The target is the prohead protease from Clostridiaceae.

Target sequence: MTRKEIFDIVDPIYPCYAIGEHEGECVDPYIVLKFDNQVQSMNNANCGWQFVHVFLYAPLGDITVLDEMLDKAQKPLNEKLEFTGDITPEIIENEKKAYFRRLKYKIPKEVI

Starting minibinder sequence: SAMRLLRLIERLSAQVPNPSPWFIRMIARIAREAEEARKAGRPFRISKSRAQHVIGYFKRRGVSEKEIQELKDLLQKFLENN

Here is the predicted structure of the unmutated complex.
């Protein structure tokens, strides 16, 4: 599964960026995708994992916007990717003037 | 003027099939805010973040770099001052 295919999952719902692409304060909800290191499965020699971090940003003022983002983003992401169960608490990012949370997903990678 | 920005956005939008619902709503909001500013005699302003949402959307949908630069140059005229 490619970076573009993952972007296309969330693109209908919220503006979506690669890591480092968005600048300035958060004034509308948006998503950032970060691809992380690939690891080989310890229990299956035929596969490894590519981790994908999904950052949800919501403007300060109404934390329920972040709750809505979780609901709207998790459903289509869970259909195509495997959720690791790793989710951050609600965090305030002062430079963005935003609440955020990060979801960690994984996708199978062929072992070469 | 803001009308030039809206016309450019409309022209670029014609190149993009199946527009994202969030983008449609955002453009409608931009158009409303531009008209409100015009009626109130205020200069129209757009946040850096919202400008990036518009630029990023067209960029991902394959709009040419030349047209993206035209959009960036025009948006720069309306960025909010700190």
């Amino acid at each position: 599964m490619t970076r573009k295919e993952i972007f296309d999952i969330v693109d209908p719902i919220y503006p979506c960026y690669a890591i480092g692409e968005h600048e300035g304060e958060c004034v509308d909800p948006y998503i950032v995708l970060k691809f992380d290191n690939q690891v080989q499965s310890m229990n299956n020699a035929n596969c490894g994992w590519q981790f994908v971090h999904v950052f949800l940003y919501a403007p300060l003022g109404d934390i329920t916007v972040l709750d809505e983002m979780l609901d709207k983003a998790q459903k289509p992401l869970n259909e195509k990717l495997e959720f690791t169960g790793d989710i951050t608490p609600e965090i305030i990012e002062n430079e963005k003037k935003a609440y955020f949370r990060r979801l960690k997903y994984k996708i199978p990678k062929e072992v070469i | 003027s803001a009308m030039r920005l809206l016309r450019l956005i409309e022209r670029l939008s014609a190149q993009v099939p199946n527009p994202s619902p969030w983008f449609i709503r955002m453009i409608a909001r931009i158009a409303r805010e531009a008209e409100e500013a015009r009626k109130a005699g205020r200069p129209f302003r757009i946040s850096k973040s919202r400008a990036q949402h518009v630029i990023g959307y067209f960029k991902r949908r394959g709009v040419s770099e030349k047209e993206i630069q035209e959009l960036k140059d025009l948006l720069q005229k309306f960025l909010e001052n700190n």

All structures and changes in binding described here were computed, and none was measured.

## Mutant 1: H53L and R60F

H53L with R60F ranked lower than the starting design, the first reference. In the binder's third helix, H53 had nestled against target P15, Y17 and Y30 and hydrogen-bonded to Y17, while R60 had touched target F7 and bonded to the C16 backbone. The mutant could not be placed reliably, perhaps because neither new side chain can form hydrogen bonds.

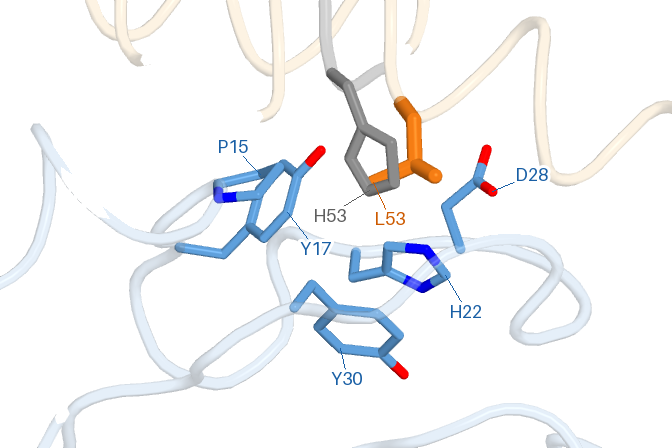
H53L near target P15, Y17 and Y30, with the old side chain gray, the new one orange and target residues blue. Here and below, any dashes link polar atoms that lie close in one sampled model; only those that persist from model to model count as bonds in the text.

## Mutant 2: R50M and R60S

Computed binding went down with R50M and R60S. Uncharged methionine cannot keep R50's salt bridge to target D28, and serine is probably too short to reach the target's C16 backbone. No dependable binding arrangement emerged to check either inference.

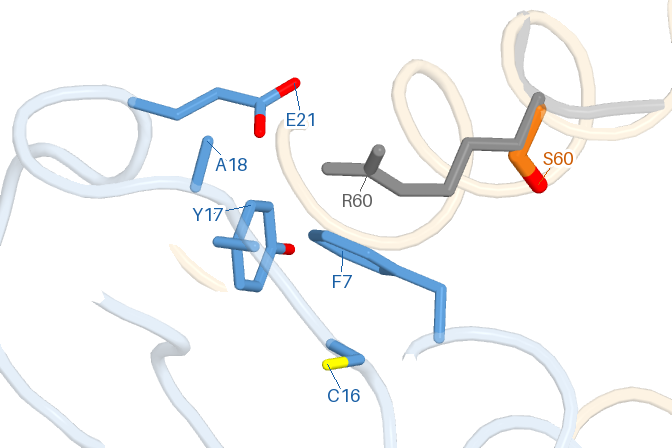
R60S, overlaid on the reference pose, near target F7 and C16.

## Mutant 3: R29H and S49L

The calculation disfavored R29H with S49L. R29, in the binder's second helix, had formed a salt bridge with target D28, and S49, in the third, had hydrogen-bonded to target H22 and the E25 backbone. The mutant's placement was uncertain, but a mostly neutral histidine and a nonpolar leucine seem ill suited to those roles.

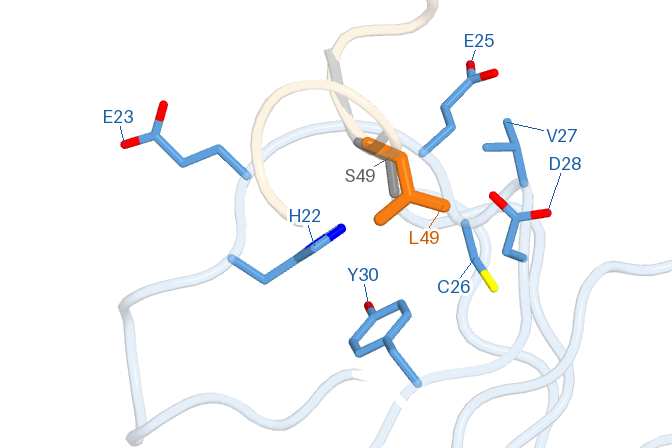
S49L, overlaid on the reference pose, near target H22 and E25.

## Mutant 4: S20A and R29K

S20A with R29K gave a large predicted gain, and this mutant became the reference. At binder loop position 20, alanine kept the contact with target P12 but lost serine's hydrogen bond to D11. Lysine preserved the salt bridge to target D28. Binder R60 also traded its contact with target F7 for a salt bridge to D11. The changed residues' own contacts do not explain the gain, and neither change can be credited alone.

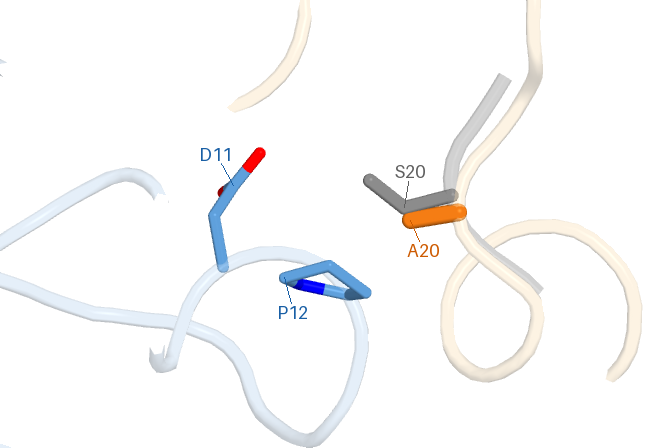
S20A beside target D11 and P12.

## Mutant 5: K48R and H53R

K48R with H53R ranked far below the new reference. K48, in the binder's third helix, had lain against target E23 in a salt bridge, which arginine could in principle retain. The long, charged R53 may have fitted poorly where a compact ring had met target P15, Y17, D28 and Y30, although no trustworthy complex was obtained.

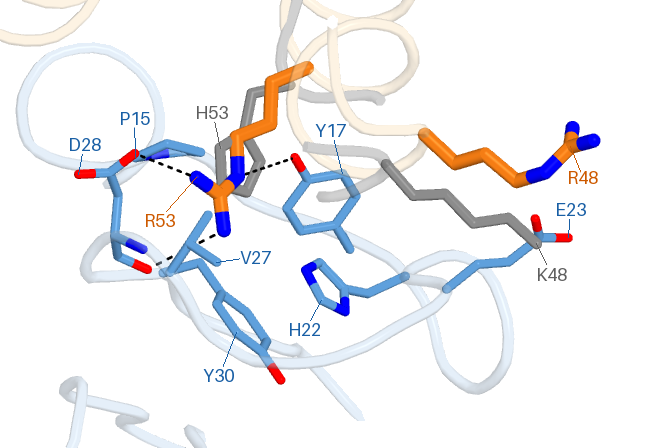
H53R and K48R with target Y17, E23 and Y30.

## Mutant 6: K48Y and R50N

A large predicted loss followed K48Y and R50N. Both changes removed positive charges that had paired with the target's acidic loop, at E23 and D28 respectively. Weaker electrostatic attraction is a plausible cause, though the new contacts were unresolved.

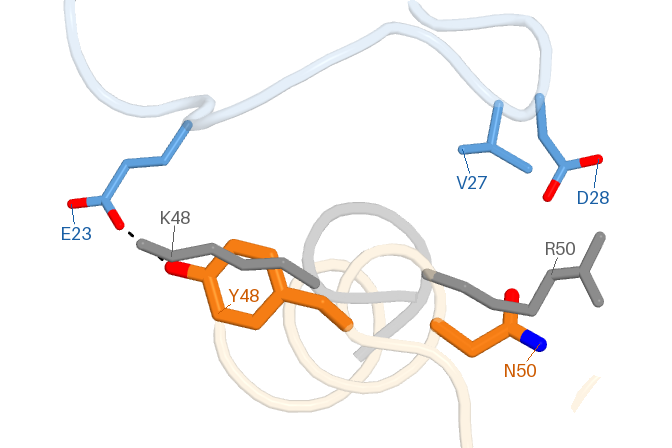
K48Y and R50N with target E23, V27 and D28.

## Mutant 7: K29Q and R60F

K29Q with R60F was strongly disfavored by the calculation. The reference had salt bridges from K29 to target D28 and from R60 to target D11. Neither replacement is charged, and phenylalanine also cannot bond to the target's C16 backbone, which may explain why the mutant found no convincing position.

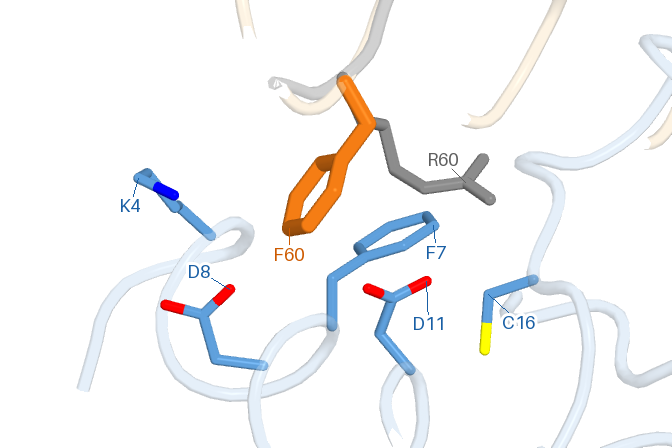
R60F near target F7, D11 and C16.

## Mutant 8: S49Q and H53F

With S49Q and H53F, computed binding went down sharply, and the binding geometry became unclear. Glutamine is polar but may be too long to reproduce serine's bonds to target H22 and E25. Phenylalanine keeps a ring but lacks histidine's nitrogens for hydrogen bonding to target Y17.

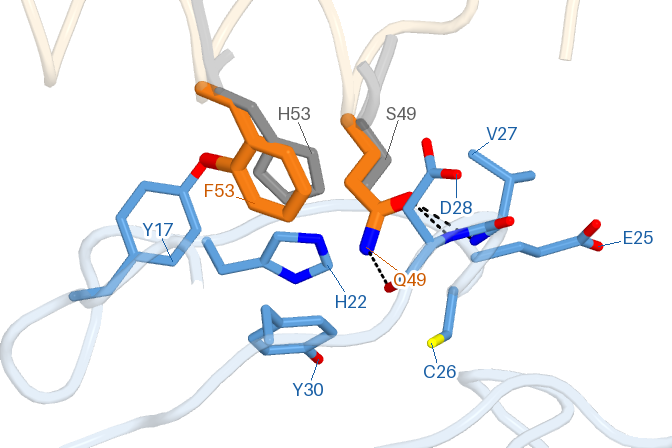
H53F and S49Q among target Y17, H22, E25 and Y30.

## Mutant 9: P21K and H53S

The mutant carrying P21K and H53S ranked much lower. P21, in the binder's second helix, had rested on target P12, a nonpolar contact that lysine may suit less well. Serine would probably leave much of histidine's space beside target Y17 and Y30 empty. The model was too uncertain to confirm either idea.

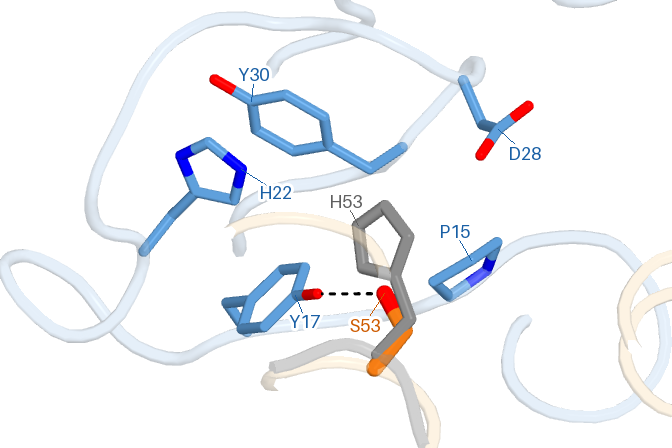
H53S facing target P15, Y17 and Y30.

## Mutant 10: Q52K and H53I

Q52K and H53I together brought a steep predicted loss. Binder Q52 had lain against target Y17, H22 and E23 and hydrogen-bonded to the E21 and E23 backbone. The new contacts could not be established, but isoleucine, like leucine earlier, offers neither the flat ring nor the polarity of H53.

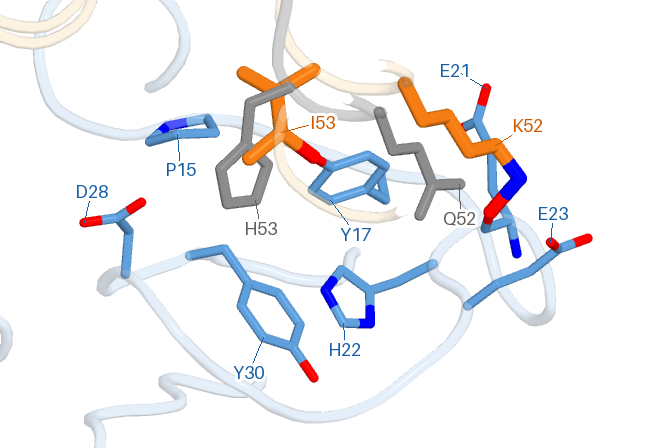
H53I and Q52K with target Y17, E21, H22 and E23.

## Mutant 11: K48V and H53F

The calculation heavily disfavored K48V with H53F and gave no settled complex. Valine cannot form a salt bridge with target E23, and phenylalanine again removed a hydrogen-bonding side chain beside target Y17. Either loss could have contributed.

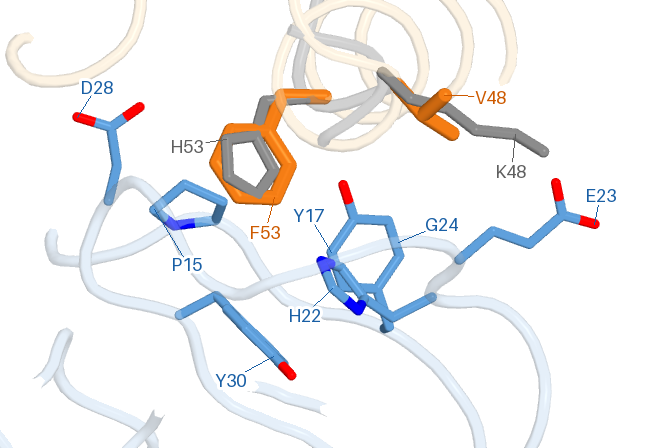
H53F and K48V near target Y17, E23 and Y30.

## Mutant 12: M26L and Q52G

M26L with Q52G ranked higher and became the reference. In the binder's second helix, M26 had pressed against target D28, which leucine only grazed. Glycine gave up glutamine's hydrogen bonds and kept just a faint contact with target Y17. These sparser contacts do not account for the predicted gain, but they show that Q52 was dispensable in this setting.

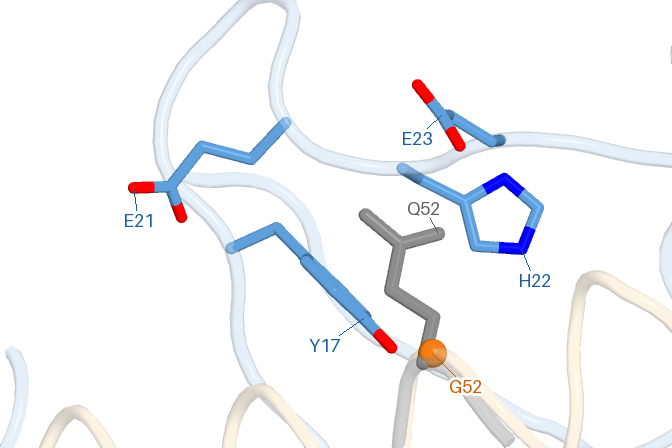
Q52G beside target Y17, E21, H22 and E23.

## Mutant 13: W22I and K29T

Computed binding fell far below the reference with W22I and K29T. W22, in the binder's second helix, had covered target P12, I13, Y14 and P15 and hydrogen-bonded to the D11 backbone. Isoleucine lacks that broad ring and its hydrogen-bond donor, while threonine lacks the charge for target D28. Both explanations are inferences, since the mutant's position was ill defined.

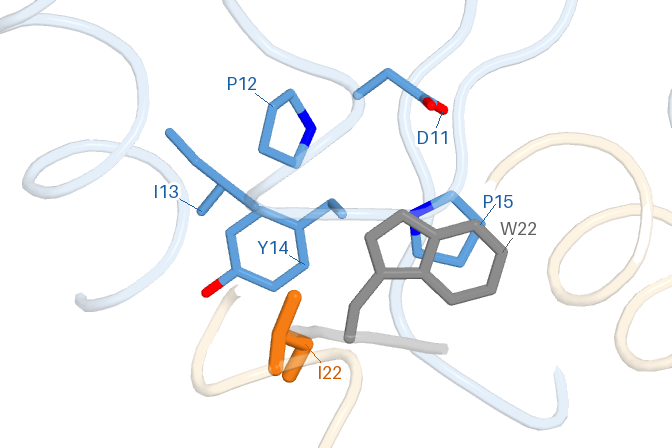
W22I along target D11 to P15.

## Mutant 14: L26Q and K48D

L26Q with K48D produced a large predicted loss, without a reliable bound structure. Binder L26 had only brushed target D28, and K48 had still touched target E23, though no longer through a salt bridge. Aspartate may have been repelled by that glutamate.

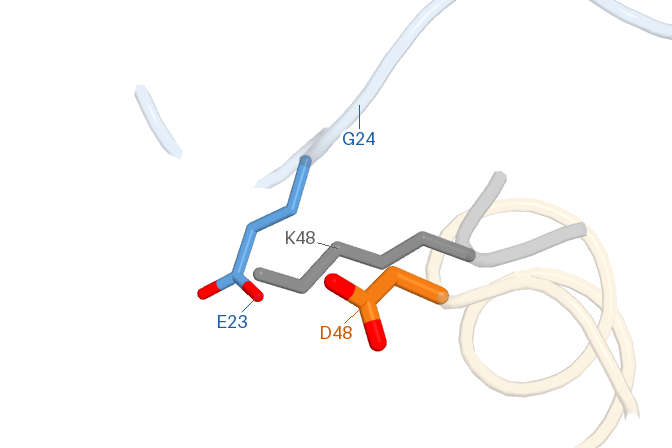
K48D near target E23 and G24.

## Mutant 15: P21W and S49L

Combining P21W with S49L ranked far lower and left the binder's placement in doubt. Tryptophan may have been too bulky for proline's spot against target P12. Leucine, as in mutant 3, could not supply serine's hydrogen bonds to target H22 and E25.

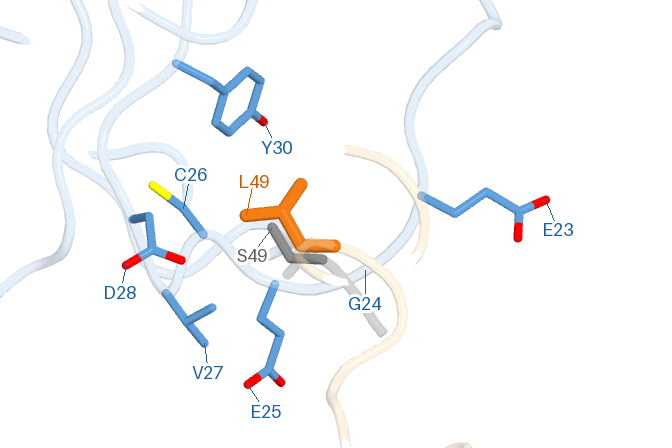
S49L by target E25, C26 and V27.

## Mutant 16: I27Q and G52Q

I27Q with G52Q was favored by the calculation, and both changes were carried forward. Restored Q52 lay against target Y17 and H22 and again bonded to the E21 and E23 backbone, a plausible source of the gain. Position 27, in the binder's second helix, made no lasting target contact before or after, but an indirect contribution cannot be excluded.

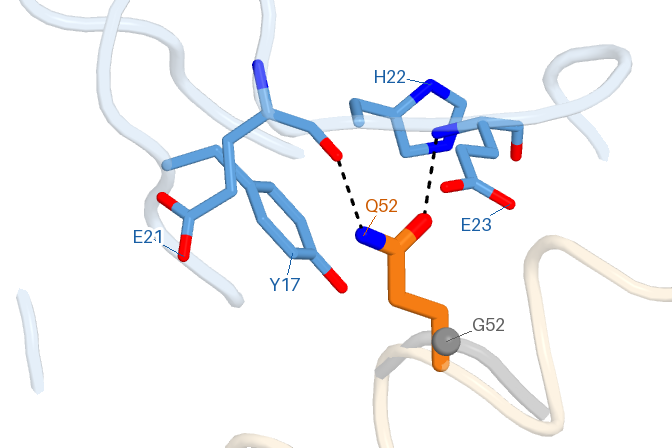
G52Q with target Y17, E21, H22 and E23.

## Mutant 17: W22H and R50N

W22H and R50N sent computed binding steeply down. Histidine would cover less of target P12 to P15 than tryptophan had, and asparagine cannot keep the salt bridge to target D28. No credible complex was available to show the new contacts.

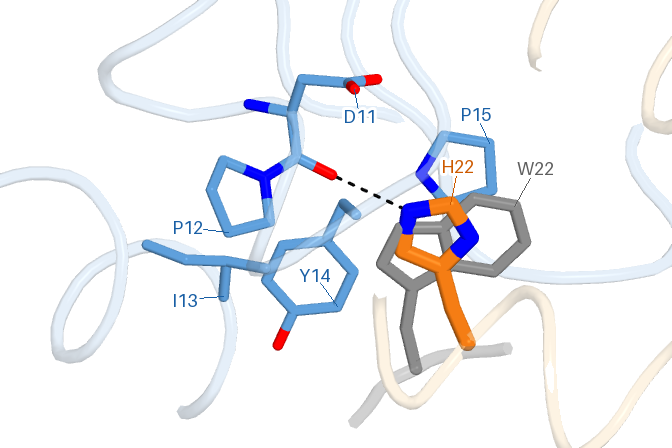
W22H beside target D11 to P15.

## What the predictions favor

Mutant 16 was the best design overall and ranked far above the start, from which it differed by S20A, M26L, I27Q and R29K. Its interface was modelled with confidence.

Final sequence: SAMRLLRLIERLSAQVPNPAPWFIRLQAKIAREAEEARKAGRPFRISKSRAQHVIGYFKRRGVSEKEIQELKDLLQKFLENN

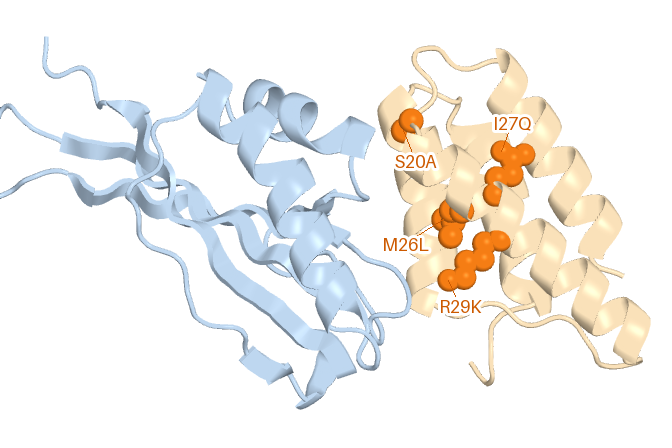
The final complex, with the target pale blue, the binder pale orange and side chains that differ from the start as orange spheres.

The predictions favor a binder that meets this target's acidic residues with positive charge: K29 and R50 at target D28, R60 and R61 at target D11, and K48 beside target E23. They also favor rings that both pack and hydrogen-bond, with W22 along target D11 to P15 and H53 against target P15, Y17 and Y30. A small hydroxyl at binder position 49 and a glutamine at 52 suit the target loop from E21 to E25, although a mutant with glycine at 52 also fared well. Alanine suffices at binder position 20, and leucine at 26.

Changes to avoid are those that remove or reverse the interface's positive charges, replace W22 or H53, or enlarge S49. Because all changes came in pairs, these preferences are inferred from recurring patterns, most consistently the lower rank of every mutant that lacked H53.